Exploring a nanobody interface with a Streptomyces OmpR/PhoB-type protein

The target, an OmpR/PhoB-type domain-containing protein from Streptomyces: MLGRVEWTVDGHPRTIGRRRERLLLGLLLLEMGRPLPMDRLIDLLSDEDERPRSRADLYVNVCRLRASLRRGGADGSVRLVRSGSTYTLTGDPQLVDLHRFTQLVDRAQRGTEPQEVSRLASSALAEWRGAVLEDVASERTRRGVATAFDELLISAQLLRVAAEFKLRNYSSLAAELARLTAEHPEHEMLLAFRAATLYECGRRADALRVLSSARARMAARLGLDLSRGLQDLRGAILRDDPVDHHIFRCGALGAA

The starting nanobody: QVQLVETGGGLVQTGGSLRLSCKASGRTSSINAMGWFRQAPGKERDFVAKISSSGSSTTYADSVKGRFTISRDNASNMVYLLMNNLKPEDTAVYYCAATKSYLGFLFYPDSIDYWGQGTQVTVSS

The site is largely helical. The nanobody's CDR3 loop lies across the target's Leu30, Leu44 and Phe149, close to the charged Glu31, Arg34 and Arg40, while CDR2 reaches target Glu151. Numbering runs sequentially along each chain, with no antibody scheme. All structures and binding outcomes here come from computation, and none has been measured. Each design mutates the parent sequence, meaning the best one so far, and is compared with it.

Binder Ser57 grazes target Thr147, and binder Asp110 grazes target Pro37 and Arg40. Do Ser57→His and Asp110→Tyr make the nanobody less effective at binding?

Prediction: Yes, less effective. No reliable pose emerges. Losing a negative charge near the arginine may hurt, but either mutation could be responsible.

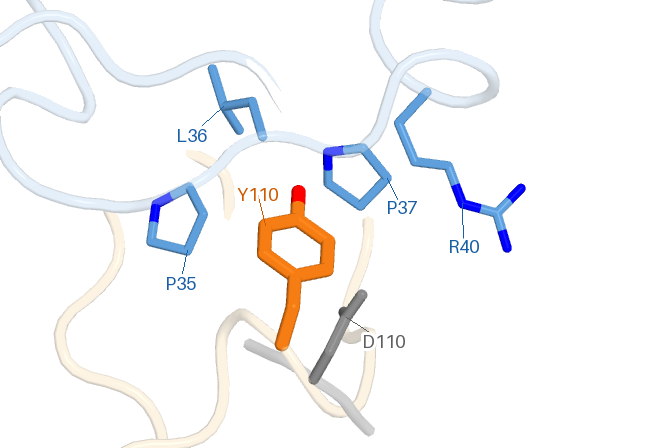
Asp110→Tyr near target Pro37 and Arg40, with the old side chain gray, the new one orange and target residues blue. Only one of the repeated predictions is pictured each time, with dashes for its possible hydrogen bonds; the text goes by what most predictions agree on, which may be fewer bonds.

Binder Asn32 rests on target Ala148, while binder Ser52 brushes target Thr147 and Glu151. Do Asn32→Ile and Ser52→His strengthen or weaken the complex?

Prediction: They weaken it. The nanobody cannot be placed with confidence, so there are no contacts to explain the drop.

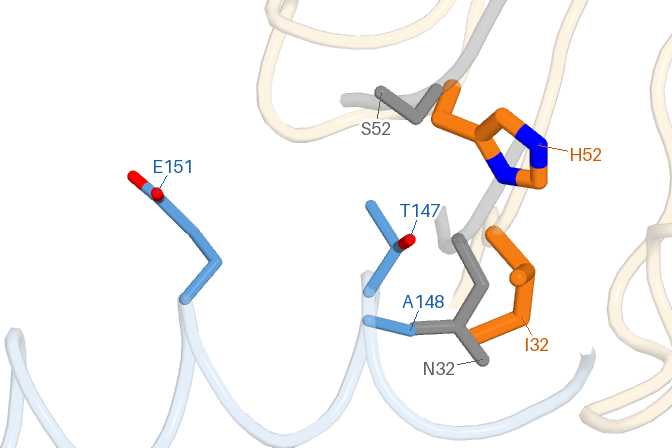
Asn32→Ile and Ser52→His beside target Thr147, Ala148 and Glu151.

Binder Ser101 hydrogen-bonds to target Glu31. Is Ser101→Glu a gain, a loss or a wash?

Prediction: A large loss. The pose becomes uncertain, plausibly because the new carboxylate would repel that of Glu31.

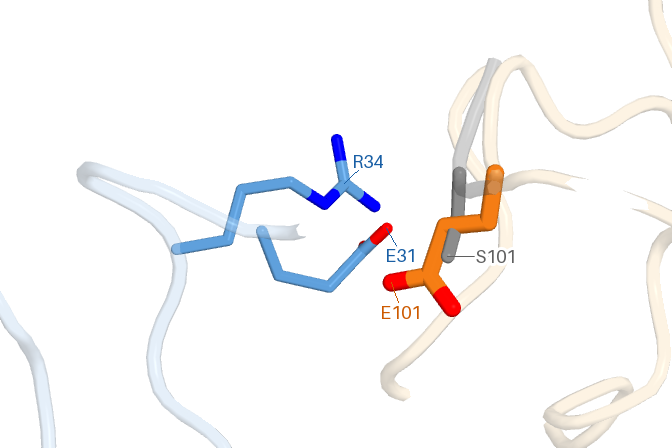
Ser101→Glu, laid onto the parent's pose, near target Glu31 and Arg34.

Binder Tyr102 sits against target Leu30, Thr102 and Phe149, and makes a backbone hydrogen bond with target Glu31. Does Tyr102→Ile make binding less effective?

Prediction: No, about equally effective, so the parent stays. The pose shifts, and isoleucine meets target Leu30, Ala148, Phe149 and Leu152 without the backbone bond. Nonpolar packing may make up for that loss.

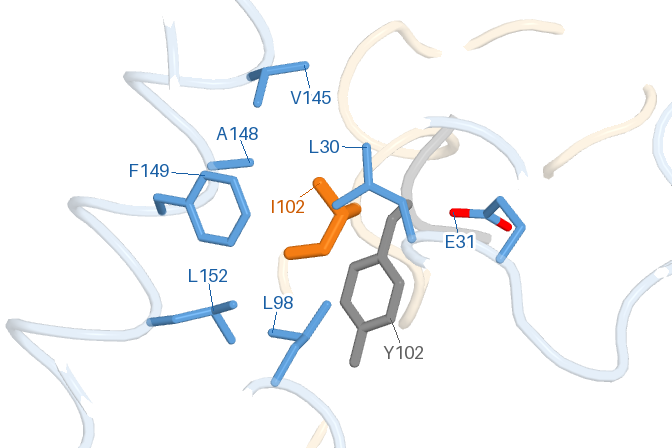
Tyr102→Ile among target Leu30, Ala148, Phe149 and Leu152.

The parent still has Asn32 on target Ala148 and Tyr102 against target Leu30, Thr102 and Phe149. Do Asn32→Leu and Tyr102→Phe strengthen or weaken the complex?

Prediction: They strengthen it greatly, and both are carried forward. Phenylalanine keeps the backbone bond and contacts target Leu30, Leu98, Ala148, Phe149 and Leu152, while the new leucine only skims Ala148 and Leu152. Binder Ser29 also gains a backbone bond with target Gln109. Dropping the tyrosine hydroxyl probably suits this greasy pocket, though the credit belongs to the pair.

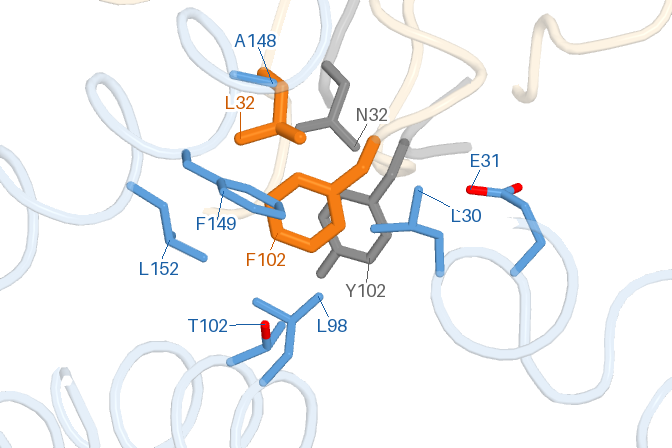
Asn32→Leu and Tyr102→Phe around target Leu30, Leu98, Ala148, Phe149 and Leu152.

In the new parent, Ser101 bonds to target Glu31 and leans on target Arg34, and binder Leu106 lies on target Gly144. Ser101→Asn with Leu106→Asn: gain, loss or wash?

Prediction: A large loss, with no dependable pose. An amide may be a poor substitute for leucine's nonpolar contact, but the two effects cannot be separated.

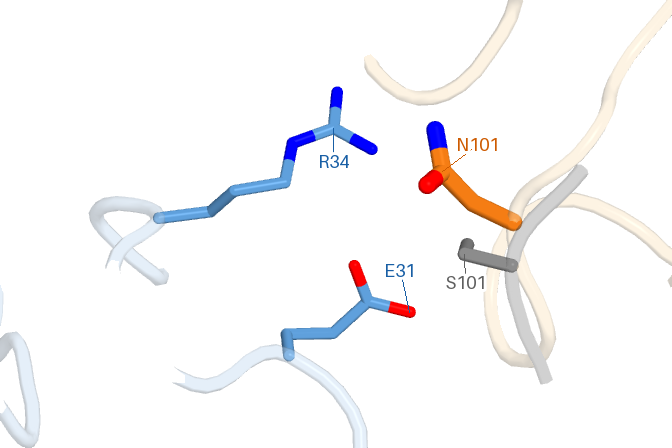
Ser101→Asn next to target Glu31 and Arg34.

Binder Leu103 nestles among target Leu27, Leu30, Glu31, Leu36 and Leu44, with a backbone bond to Glu31. Does Leu103→Arg render the nanobody less effective?

Prediction: Yes, far less effective. The model finds no convincing arrangement. Burying a charge among leucines is likely too costly, even with a glutamate nearby.

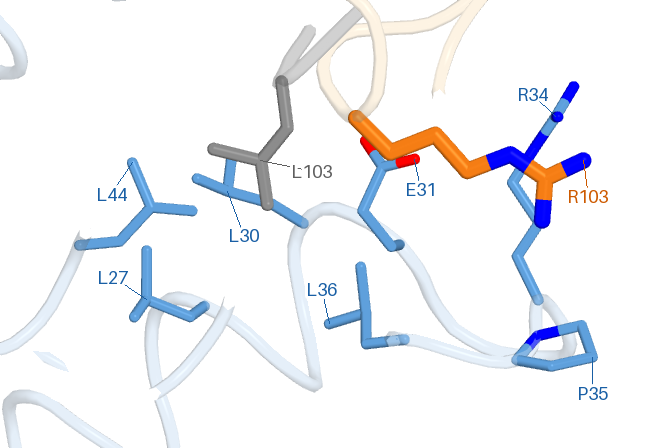
Leu103→Arg, laid onto the parent's pose, among target Leu27, Leu30, Glu31, Leu36 and Leu44.

Binder Ser111 has no consistent contact with the target. Does Ser111→Met strengthen or weaken the complex?

Prediction: It strengthens it, and methionine joins the parent sequence. The longer side chain reaches target Leu36 and Arg40, and binder Asp110 now presses on Arg40 too. The added packing seems to outweigh losing the bond between binder Ser101 and target Glu31.

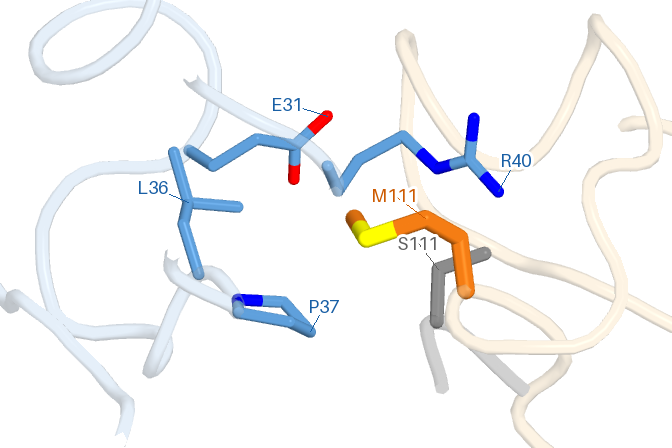
Ser111→Met with target Leu36, Pro37 and Arg40.

Binder Ser29 hydrogen-bonds to target Gln109, and binder Ser52 to target Glu151. Are Ser29→Tyr and Ser52→Gln a gain, a loss or a wash?

Prediction: A loss. Tyrosine bonds to target Asp106 and merely rests on Gln109, while glutamine moves to target Thr147. Binder Ser56 also loses its bond to Glu151. Small serines may fit these polar partners better, though neither mutation is tested alone.

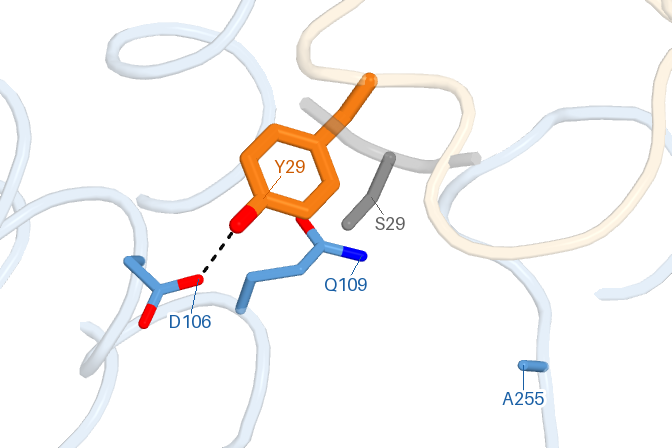
Ser29→Tyr near target Asp106 and Gln109.

Binder Phe102 now contacts target Leu98, Thr102, Ala148, Phe149 and Leu152. Does Phe102→Met make binding less effective?

Prediction: No, about equally effective, and phenylalanine stays. Methionine touches target Leu30, Ala148, Phe149 and Leu152 and preserves the backbone bond to target Glu31. The pocket appears to need nonpolar bulk more than an aromatic ring.

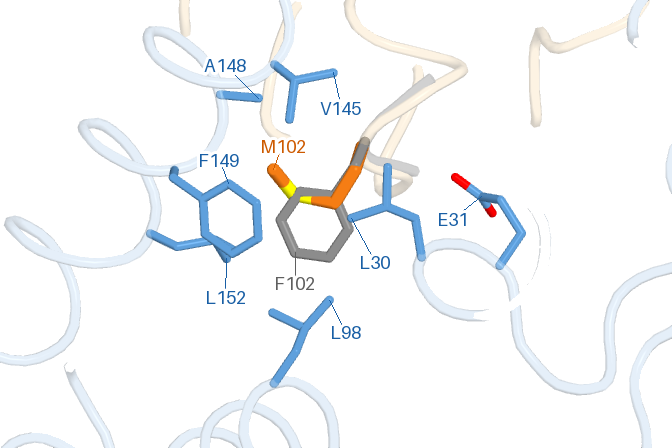
Phe102→Met among target Leu30, Leu98, Ala148, Phe149 and Leu152.

Binder Ser101 leans on target Arg34, and binder Phe105 covers target Thr147, Ala148 and Glu151. Do Ser101→Arg and Phe105→Tyr strengthen or weaken the complex?

Prediction: They do neither, and are not kept. Arginine forms a salt bridge with target Glu31 and bonds to the backbone of target Pro35, but sits close to the positive Arg34, so attraction and repulsion may cancel. Tyrosine lies on target Val145, Thr147 and Ala148.

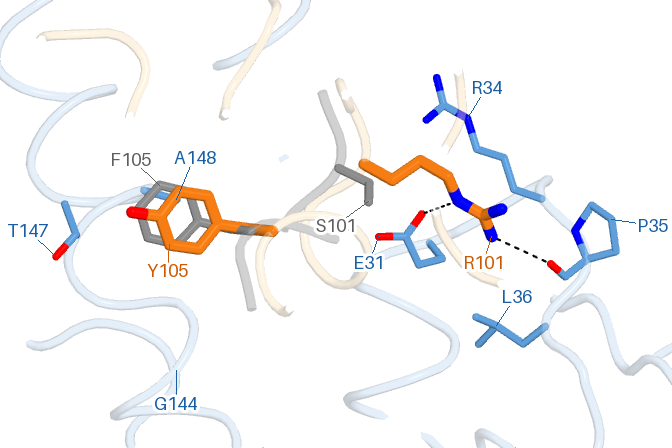
Ser101→Arg and Phe105→Tyr with target Glu31, Arg34, Pro35, Thr147 and Ala148.

Binder Tyr108 lies against target Arg40 and Leu44 and hydrogen-bonds to target Arg140, while binder Ser101 still touches target Arg34. Ser101→His with Tyr108→Arg: gain, loss or wash?

Prediction: A large loss. Histidine contacts Glu31 and bonds to Arg34 on the target. The new arginine makes a salt bridge with target Asp43, but gives up Leu44 and Arg140 and brings a positive charge up to Arg40. That trade is a plausible cause, although histidine may contribute.

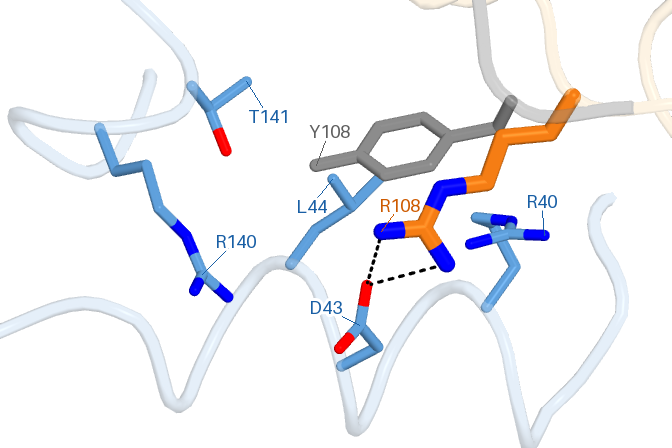
Tyr108→Arg near target Arg40, Asp43, Leu44 and Arg140.

Binder Phe102 fills the pocket around target Phe149, and binder Phe105 spans target Thr147, Ala148 and Glu151. Do Phe102→His and Phe105→Leu render the nanobody less effective?

Prediction: Yes, less effective. Histidine keeps the backbone bond but packs only against target Leu30 and Phe149, and leucine reaches only Ala148. A polar ring in a greasy pocket and a smaller side chain at 105 could each weaken the packing.

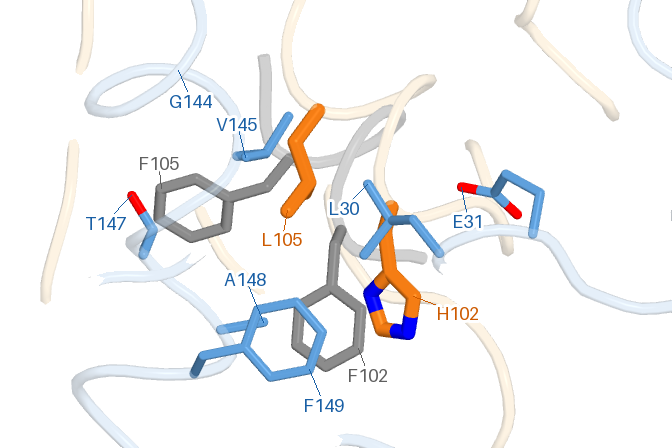
Phe102→His and Phe105→Leu near target Leu30, Thr147, Ala148 and Phe149.

Binder Asp110 rests on target Pro37 and forms a salt bridge with target Arg40. Does Asp110→Met strengthen or weaken the complex?

Prediction: It weakens it greatly. The nanobody adopts a different pose, with methionine on another patch that includes target Thr112, Pro114, Val117 and Ala162. This suggests that the salt bridge helps hold the original placement.

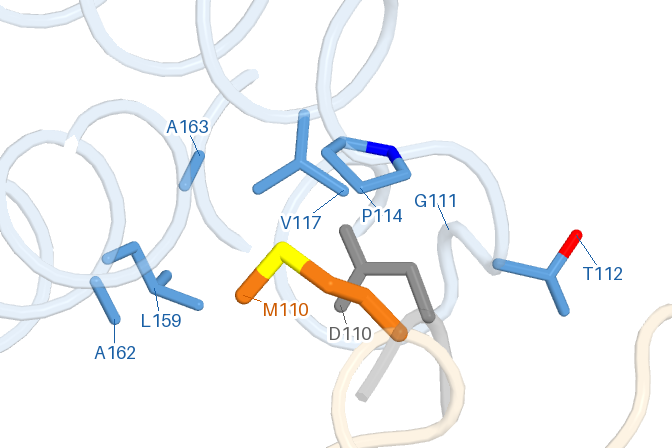
Asp110→Met, with the old binder laid onto the new pose, near target Thr112, Pro114, Val117 and Ala162.

Binder Leu106 sits on target Thr141 and Gly144. Is Leu106→Asp a gain, a loss or a wash?

Prediction: A loss. Aspartate hardly reaches Gly144, and a restored bond between binder Ser101 and target Glu31 does not compensate. As the earlier asparagine design also hints, this spot probably prefers a nonpolar side chain.

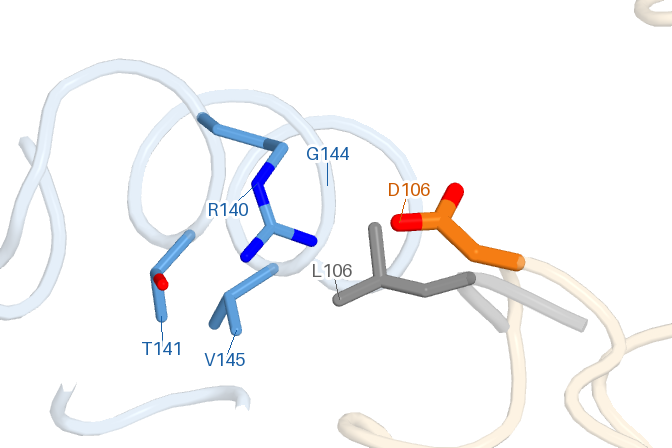
Leu106→Asp beside target Thr141 and Gly144.

The best design overall carries Asn32→Leu, Tyr102→Phe and Ser111→Met. It is predicted to bind far better than the starting nanobody, with a confidently modelled interface.

Its sequence: QVQLVETGGGLVQTGGSLRLSCKASGRTSSILAMGWFRQAPGKERDFVAKISSSGSSTTYADSVKGRFTISRDNASNMVYLLMNNLKPEDTAVYYCAATKSFLGFLFYPDMIDYWGQGTQVTVSS

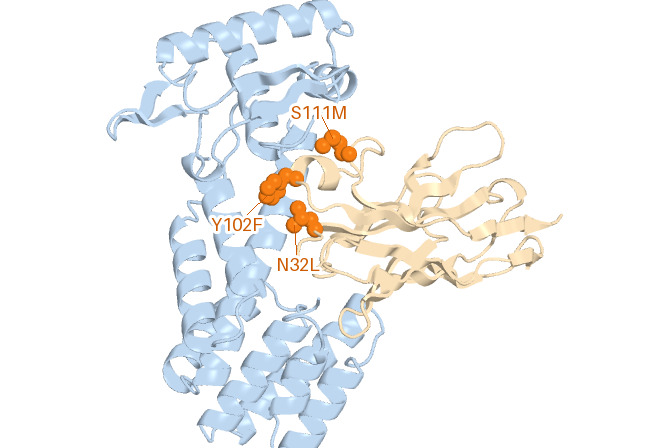
The final complex, with the target pale blue, the binder pale orange and the side chains that differ from the start as orange spheres.

For this target, the predictions favor a nonpolar CDR3 core. Binder position 102 suits phenylalanine or methionine in the pocket around target Phe149, and 103 suits leucine in the target's leucine cluster, both with backbone bonds to target Glu31. Leucine at 106 and methionine at 111 extend the packing. Around that core, they favor aspartate at 110 facing target Arg40 and, on the less direct evidence of paired mutations, leucine at 32, an aromatic ring at 105, tyrosine at 108 and serines at 29 and 52 facing target Gln109 and Glu151. They argue against burying a charge at 103, placing an acid at 101 or 106, or giving up the salt bridge at 110.